Talk notes: a nanobody on the helical face of YodB

The surface our binder covers is a helical face of the target, with greasy side chains in the middle and charged ones of both signs around them. The target is the HTH-type transcriptional regulator YodB from Pirellulaceae, and the sequence shown may be one domain of it. The binder is a nanobody, which reaches out with three loops, CDR1, CDR2 and CDR3. Every structure and every verdict on binding in this talk was computed; nothing was measured.

Target sequence: MSPNENRSDCPVASALDLLGDRWTLLIVRDIVLGQRFAYTEIGADEGIATNVLSNRLERLVCAEVIEQFQHPTDKRRRAYLPTEKGISLVRVLVELLVWGDAHTSATSGAEFAAAIRKDRETMIAHLEAKARQSVEEFHNQQ
Starting nanobody: EVQLVESGGGVVQPGGSLRLSCVASRITSGLVLMAWYRQTPGNQRDWLATITFKGITDYADSVKGRFTVSRDNAKNTVYLQMNSLRPEDTALYYCRDLLGWYWGQGTLVTVSS

In silico complex, binder last:
Amino acid sequence: MSPNENRSDCPVASALDLLGDRWTLLIVRDIVLGQRFAYTEIGADEGIATNVLSNRLERLVCAEVIEQFQHPTDKRRRAYLPTEKGISLVRVLVELLVWGDAHTSATSGAEFAAAIRKDRETMIAHLEAKARQSVEEFHNQQ
Amino acid sequence: EVQLVESGGGVVQPGGSLRLSCVASRITSGLVLMAWYRQTPGNQRDWLATITFKGITDYADSVKGRFTVSRDNAKNTVYLQMNSLRPEDTALYYCRDLLGWYWGQGTLVTVSS
């Protein structure tokens, strides 16, 4: 029983089964690049309906891209932190941003794309390091 | 929750100088990629300058040679030094964290004789 019985087994197709909607990579962007770990911060600039956001976060948790933590004294306060698997999506997000800047009518992000083009590998490594450091800082404040 | 606060704006005569500051009000892992913009009434925000975590800078042609962006990582602060100011530089100046998608609230610079 396969949800994709008429679909190729290509790794791109497989990745899109998790990531390939309007919202999921924006959620990952906010968490991994923006260090927006609180539920109320994630997707705030994108107009994502609450039920959609919750559904996508659950899928990302099940796929081990992010990990959920609850505030010890307030269960309504949830935090979502990237795993190493989630941090590996930095490169995907960078390439998507550079492509979007070059090929779509997007009006923001050109400055990010320009900075990336100057030294892509160093910038990606630094973004990954910042994500790891932010996870460490979160846990040290618990 | 993250808040960027610009300061240092004011009224200055043509040819004068101002230094703007942008301070993050929340402790973070550091500022990675910061930019300055300005906006005049009825227009979109214009990009002016970018500075990376390594201090690599880039400038719009309209300000190159007159404006300098710099950073003090210990203070989570980015600066915009503006020299040789002209009436055309009158605008609301914003800093922006390009990775967290945050904007400051802006500081007004007025250049008038």
């Amino acid at each position: 029983m396969s949800p994709n019985e008429n679909r190729s087994d290509c790794p791109v197709a497989s990745a899109l089964d998790l990531l390939g909607d309007r919202w999921t990579l924006l959620i990952v962007r906010d968490i991994v690049l923006g260090q927006r770990f609180a539920y109320t911060e994630i997707g705030a600039d994108e107009g994502i309906a609450t039920n959609v956001l919750s559904n996508r976060l659950e899928r990302l948790v099940c796929a081990e891209v992010i990990e959920q933590f609850q505030h010890p004294t307030d269960k309504r306060r949830r935090a979502y932190l990237p795993t190493e698997k989630g941090i590996s999506l930095v490169r995907v997000l960078v390439e998507l941003l550079v492509w979007g800047d070059a090929h779509t009518s997007a009006t923001s992000g050109a400055e990010f794309a320009a900075a990336i083009r100057k030294d892509r590998e160093t910038m990606i490594a630094h973004l990954e390091a910042k994500a790891r450091q932010s996870v460490e800082e979160f846990h040290n404040q618990q | 929750e993250v808040q960027l606060v610009e300061s240092g704006g004011g009224v200055v005569q043509p040819g004068g100088s101002l230094r703007l500051s942008c301070v993050a009000s929340r402790i973070t892992s550091g500022l990675v990629l910061m930019a300055w913009y300005r906006q005049t009434p009825g227009n979109q925000r214009d990009w002016l300058a970018t500075i990376t975590f390594k201090g690599i800078t880039d400038y719009a042609d309209s300000v190159k040679g007159r404006f300098t962006v710099s950073r003090d990582n210990a203070k989570n602060t980015v600066y915009l030094q503006m020299n040789s100011l002209r009436p055309e530089d009158t605008a609301l100046y914003y800093c922006r964290d390009l990775l967290g998608w945050y904007w400051g609230q802006g500081t007004l610079v007025t250049v008038s004789s």

Residues are numbered straight along each chain, not by an antibody scheme. On the target, Leu33, Phe112, Ala115, Met123 and Leu127 supply the grease. Arg29, Arg36, Lys118 and Lys130 bring positive charge, and Asp30, Asp45, Glu46 and Glu111 negative charge. The starting nanobody had no pose the modelling could trust, so its first contacts were unknown. Each candidate was compared with the parent sequence, meaning the best design up to that point.

The first candidate carried Thr57→Pro, in CDR2. Introducing this mutation was predicted to lower binding to the target, so the parent sequence stayed as it was. Proline stiffens a backbone, which may have hurt the loop, but neither version gave a dependable pose, so no contact explains the result.

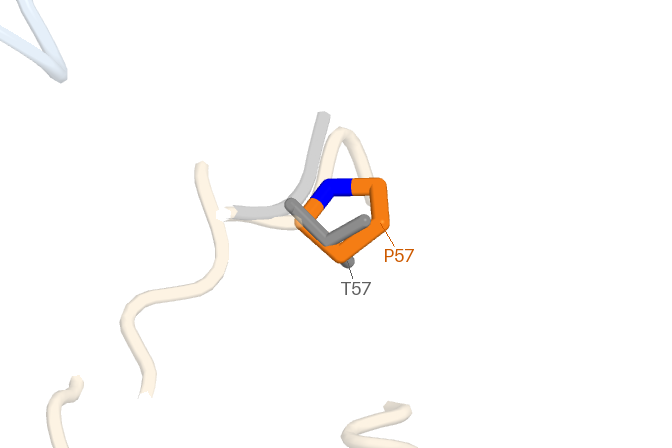
Close-up of Thr57→Pro, old side chain gray and new one orange, with the old binder laid onto the new pose and no target residue (blue elsewhere) close enough to be drawn. In every panel, a dashed line is a polar contact in that particular model; the text counts only contacts that most of the models share.

Next came Thr28→Tyr, in CDR1. Its predicted effect on binding was listed as null, and the parent sequence was kept. Tyrosine swaps a small side chain for a large aromatic one, yet with no reliable placement before or after, the contacts could not say why so little changed.

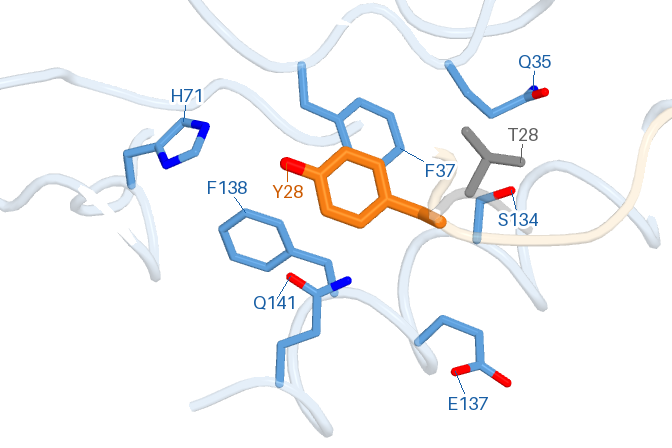
Close-up of Thr28→Tyr, the old binder laid onto the new pose, with target residues including Gln35, Phe37, Ser134 and Glu137.

The following candidate had Leu33→Pro, also in CDR1. Following this mutation, predicted binding to the target was reduced, and the parent sequence carried on. Proline is less bulky in its greasy reach than leucine and more rigid, and either trait could have mattered. Again, neither pose was firm enough to tell.

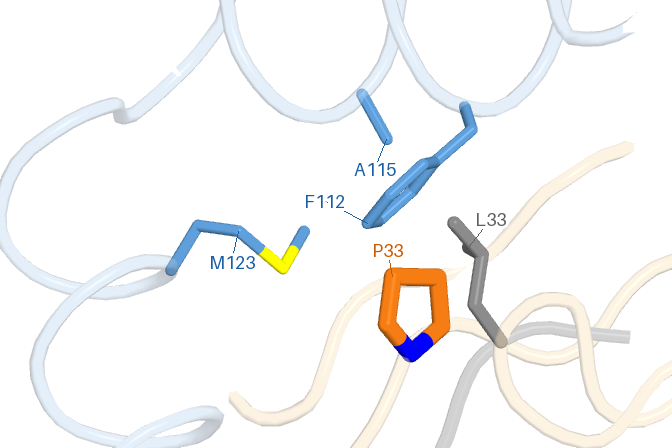
Close-up of Leu33→Pro, with target residues Phe112, Ala115 and Met123.

Ser29→Gly, still in CDR1, was annotated as probably a better binder, by prediction, and it became the new parent sequence. Serine had shown no dependable contact. Glycine at 29 lightly grazed the target's Lys130, Gln133 and Glu137. With no side chain, glycine takes up little room, which may have let the loop come close.

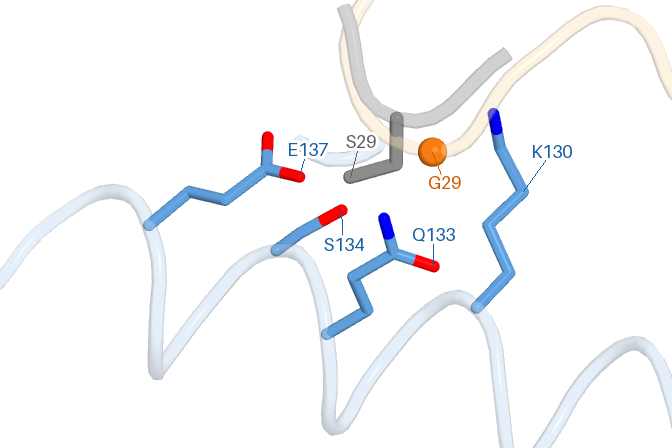
Close-up of Ser29→Gly, with target residues Lys130, Gln133, Ser134 and Glu137.

The next candidate joined Gly30→Gln/Phe53→Asn, one mutation in CDR1 and one in CDR2. Introducing the pair was predicted to lower binding greatly, so the parent sequence was retained. There, the backbone of Gly30 had hydrogen-bonded to the target's Lys130, and Phe53 had lain against Thr122, Met123 and His126. Neither replacement had a trustworthy pose. Asparagine is a polar stand-in for a greasy ring, a likely handicap, but the pair could not divide the blame.

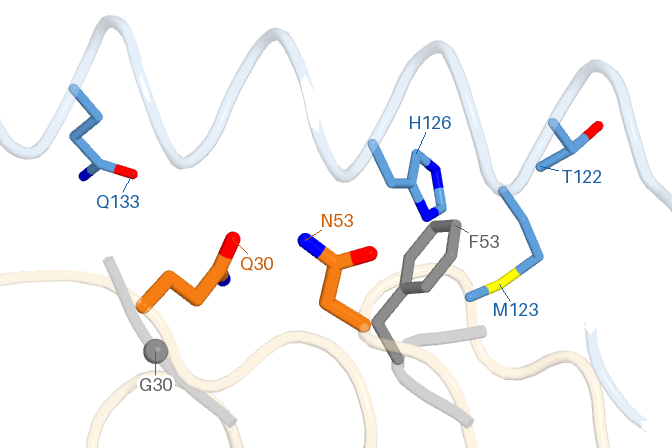
Close-up of Phe53→Asn and Gly30→Gln, with target residues Thr122, Met123, His126 and Gln133.

Then CDR3 was changed, with Gly100→Phe. Its predicted effect on binding was listed as unfavorable, and the parent sequence stood. Gly100 had made a backbone hydrogen bond to the target's Arg36. Phe100 instead leaned on Leu33 and Gly34, while the binder's Tyr37 lost its contact with Glu111 and its Leu99 lost Leu33. The bulky ring probably pushed its neighbors out of place.

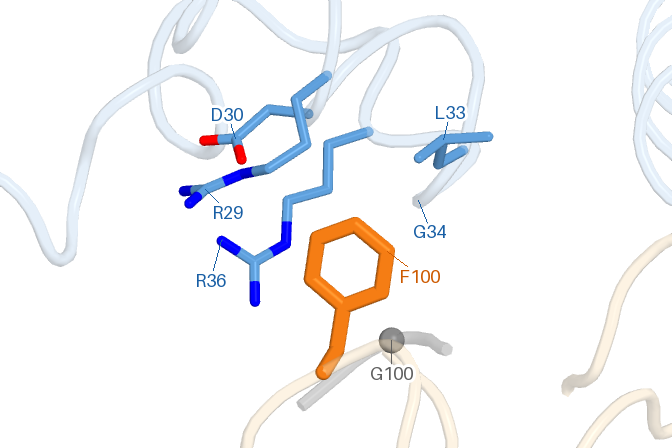
Close-up of Gly100→Phe, with target residues Arg29, Asp30, Leu33, Gly34 and Arg36.

Another CDR3 candidate combined Arg96→Tyr/Tyr102→His. Following these mutations, predicted binding was reduced, and the parent sequence was unchanged. Arg96 had brushed the target's Ser108, and Tyr96 had no steady contact. Position 102 grazed Arg36 either way. Nearby, the binder's Trp101 gained contact with Gly34 and Arg36, but Leu99 came away from Leu33 and Lys130. Losing that greasy contact may have cost more than the tryptophan gained, though neither mutation could be judged alone.

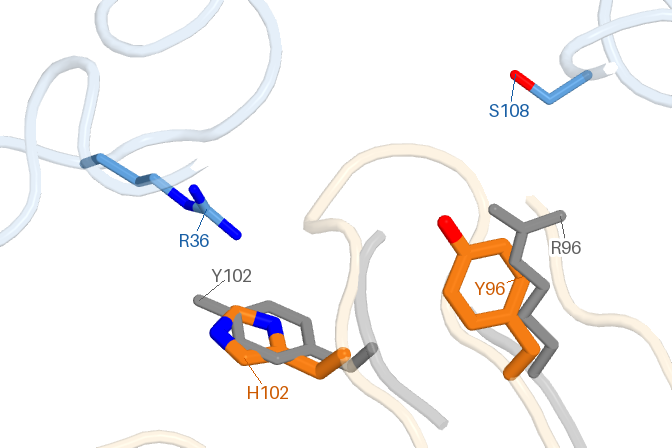
Close-up of Tyr102→His and Arg96→Tyr, with target residues Arg36 and Ser108.

Phe53→Gln returned to CDR2 with a single change. The annotation read: probably a much worse binder, as predicted, and the parent sequence was kept. Phe53 had rested on Thr122, Met123 and His126, and the glutamine version had no pose to rely on. Glutamine is polar and has no ring, so it likely suited this patch poorly. Here the loss of phenylalanine was enough by itself for a large predicted drop.

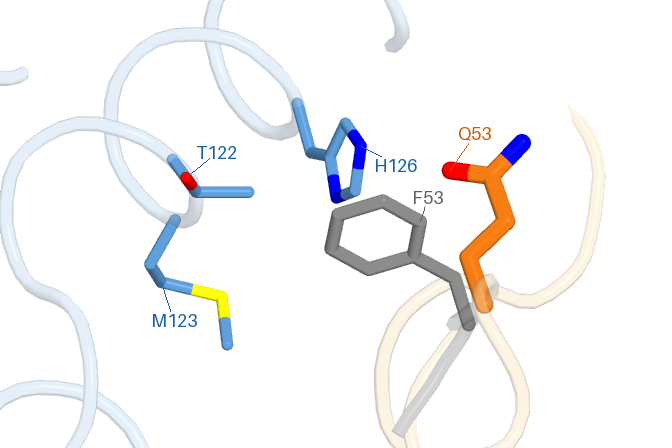
Close-up of Phe53→Gln, with target residues Thr122, Met123 and His126.

In CDR3, the next candidate carried Leu99→Gly. Introducing it was predicted to raise binding by a large margin, and it became the new parent sequence. Leu99 had been pressed against the target's Leu33, Phe112, Leu127 and Lys130, whereas Gly99 only skimmed Leu33, Gly34 and Phe112. Elsewhere, the backbone of Thr28 gained a hydrogen bond to Ser134, Val32 settled on Leu127, and the Arg96 side chain hydrogen-bonded to the backbone of Ser108. Phe53 lost Met123. Perhaps removing the bulk at 99 let the other loops fit better.

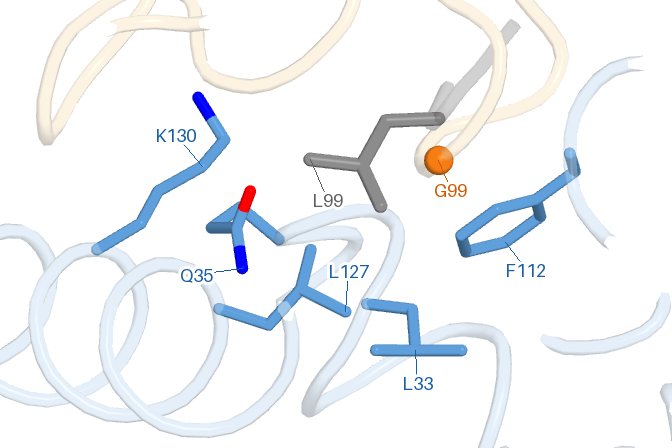
Close-up of Leu99→Gly, with target residues Leu33, Gln35, Phe112, Leu127 and Lys130.

Gly29→Ser/Leu33→Lys put two mutations into CDR1. The predicted effect on binding was listed as strongly unfavorable, so the parent sequence remained. Gly29 had lightly met Lys130, Gln133, Ser134 and Glu137, and Leu33 had sat among Phe112, Ala115 and Met123. Neither new residue had a dependable pose. A charged lysine is a poor match for that greasy spot, which may account for much of the fall, but the serine was never tested separately on this parent.

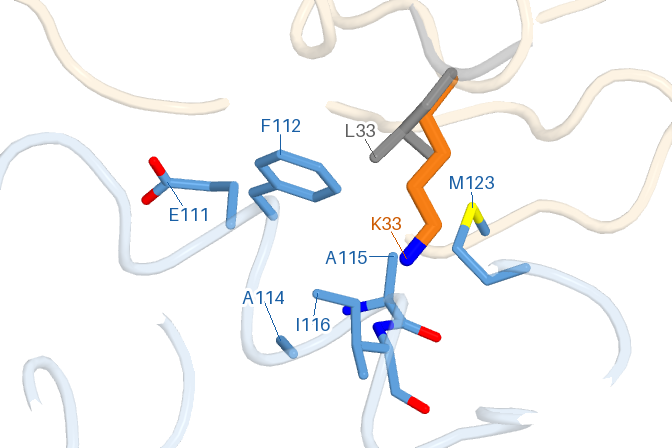
Close-up of Leu33→Lys, the variant laid onto the earlier design's pose, with target residues including Phe112, Ala115 and Met123.

Asp58→Ser, in CDR2, came next. Following this mutation, predicted binding was essentially unaltered, and the parent sequence was kept. Asp58 had only glanced off the target's Lys118, while Ser58 hydrogen-bonded to it. The serine gave up a charge opposite to lysine's, so gain and loss may have roughly cancelled.

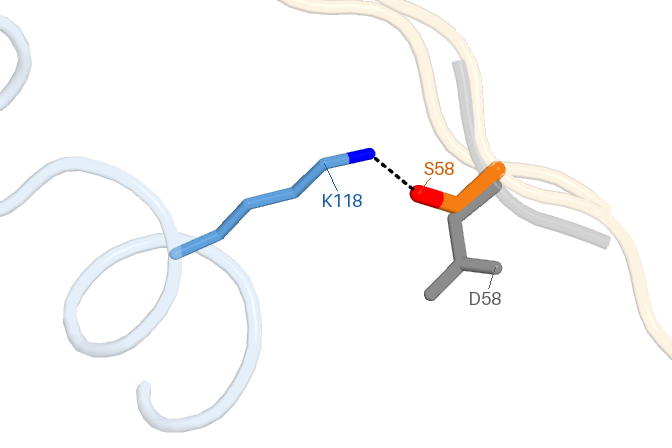
Close-up of Asp58→Ser, with target residue Lys118.

The next candidate paired Asp58→Glu/Trp101→Arg, in CDR2 and CDR3. It was annotated as probably a better binder, by prediction, and it became the new parent sequence. Glu58 formed a salt bridge with Lys118. Trp101 had made a backbone hydrogen bond to Arg36 and lain on Leu97 and Phe112; Arg101 formed salt bridges with Asp30, Asp45 and Glu46 instead, despite sitting against the like-charged Arg29. Arg96 lost its hydrogen bond to Ser108. Opposite charges at both positions plausibly helped, but the shares could not be separated.

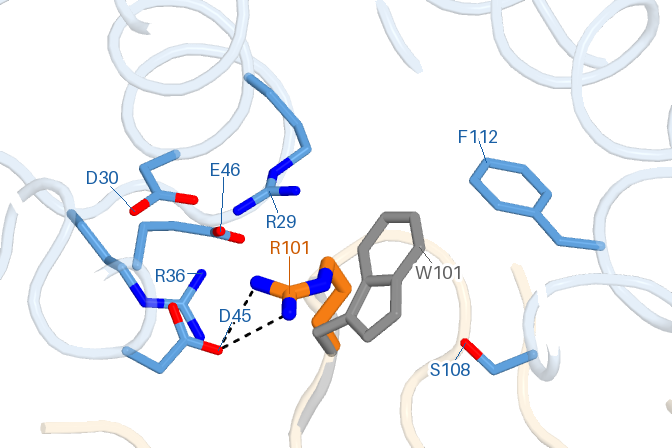
Close-up of Trp101→Arg, with target residues including Arg29, Asp30, Asp45 and Glu46.

Then came Gly29→Ala/Thr50→Arg, in CDR1 and CDR2. Introducing the pair was predicted to lower binding, and the parent sequence held. Ala29 settled on Lys130, and Arg50 gained a salt bridge with Glu111 and contact with Ala114 and Ala115. Thr52 reached Met123, Arg96 regained its hydrogen bond to the Ser108 backbone, and the binder's Asp97 bridged to Lys130. But Thr28 lost its hydrogen bonds to Lys130 and Ser134. The extra methyl at 29 may have disturbed that loop, though the pair leaves this open.

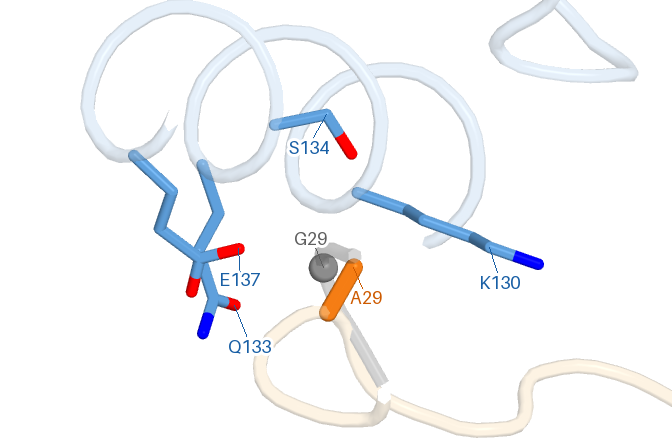
Close-up of Gly29→Ala, with target residues Lys130, Gln133, Ser134 and Glu137.

Phe53→Tyr/Arg96→His changed CDR2 and CDR3 together. The predicted effect on binding was listed as strongly unfavorable, and the parent sequence stayed. Phe53 had rested on His126, which Tyr53 merely grazed. Arg96's slight contact with Ser108 vanished, and Tyr102 came off Gly34. Tyrosine's added hydroxyl may suit this spot less well, but such modest contact changes hardly explain so large a fall.

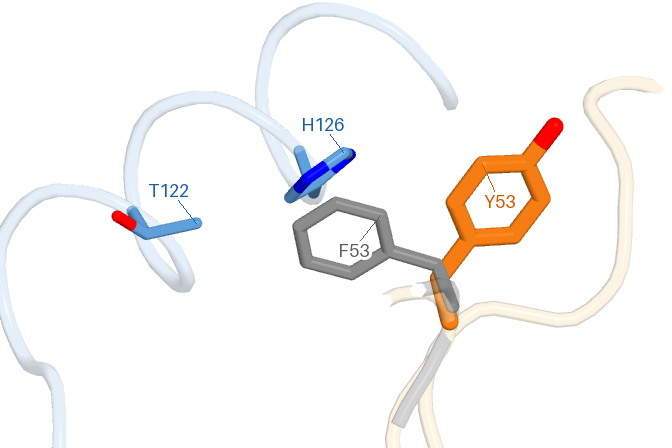
Close-up of Phe53→Tyr, with target residues Thr122 and His126.

The last candidate carried Leu98→Trp, in CDR3. Following this mutation, predicted binding was greatly reduced, so the parent sequence was not replaced. Leu98 had lain on Glu111 and Phe112; Trp98 touched Leu97, Phe112 and Ile116. Phe53 regained Met123, and Lys54 bridged to Asp119, yet Thr28 lost its backbone hydrogen bonds to Lys130 and Ser134. Tryptophan's size probably shifted the binder.

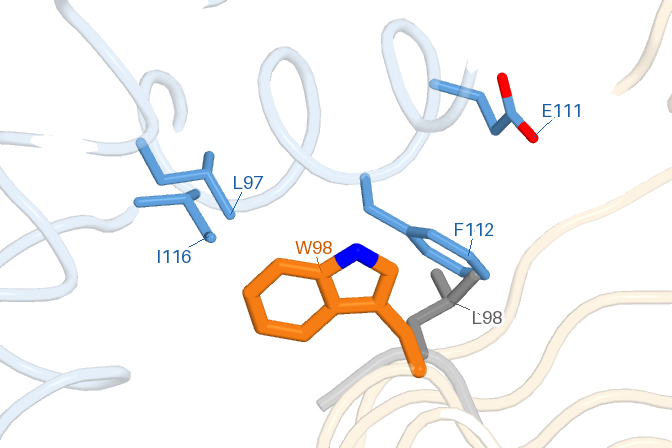
Close-up of Leu98→Trp, with target residues Leu97, Glu111, Phe112 and Ile116.

The overall best was therefore the parent sequence carrying Ser29→Gly, Leu99→Gly and Asp58→Glu/Trp101→Arg. It was predicted to bind far better than the start, and its modelled pose was a confident one.

Final nanobody: EVQLVESGGGVVQPGGSLRLSCVASRITGGLVLMAWYRQTPGNQRDWLATITFKGITEYADSVKGRFTVSRDNAKNTVYLQMNSLRPEDTALYYCRDLGGRYWGQGTLVTVSS

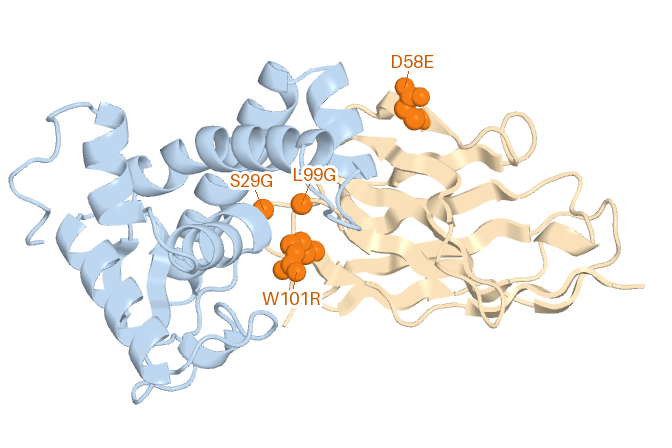
The whole final complex, target pale blue and binder pale orange, with the side chains that differ from the start as orange spheres.

So what did this target want from a binder? The predictions favored a greasy core: leucine at 33 against Phe112, Ala115 and Met123, leucine at 98 on Glu111 and Phe112, and phenylalanine at 53 by His126. Polar replacements at 53 fared badly even alone, and tryptophan at 98 was too much of a change.

They favored glycine at 29 and 99, where little bulk seemed to help, and at 100, whose backbone bonded to Arg36. Glycine at 30 also bonded through its backbone, to Lys130, but was tested only in a pair.

At the rim, they favored charge opposite to the target's: glutamate at 58 for Lys118 and arginine at 101 for Asp30, Asp45 and Glu46, with credit shared between them. A new salt bridge was no guarantee, as arginine at 50 showed in its pair. The predictions advised against proline at 33 or 57, lysine at 33, and mutations that cost Thr28 its hydrogen bonds. Arginine at 96 and tyrosine at 102 looked worth keeping, but with less certainty, since they were changed only in company.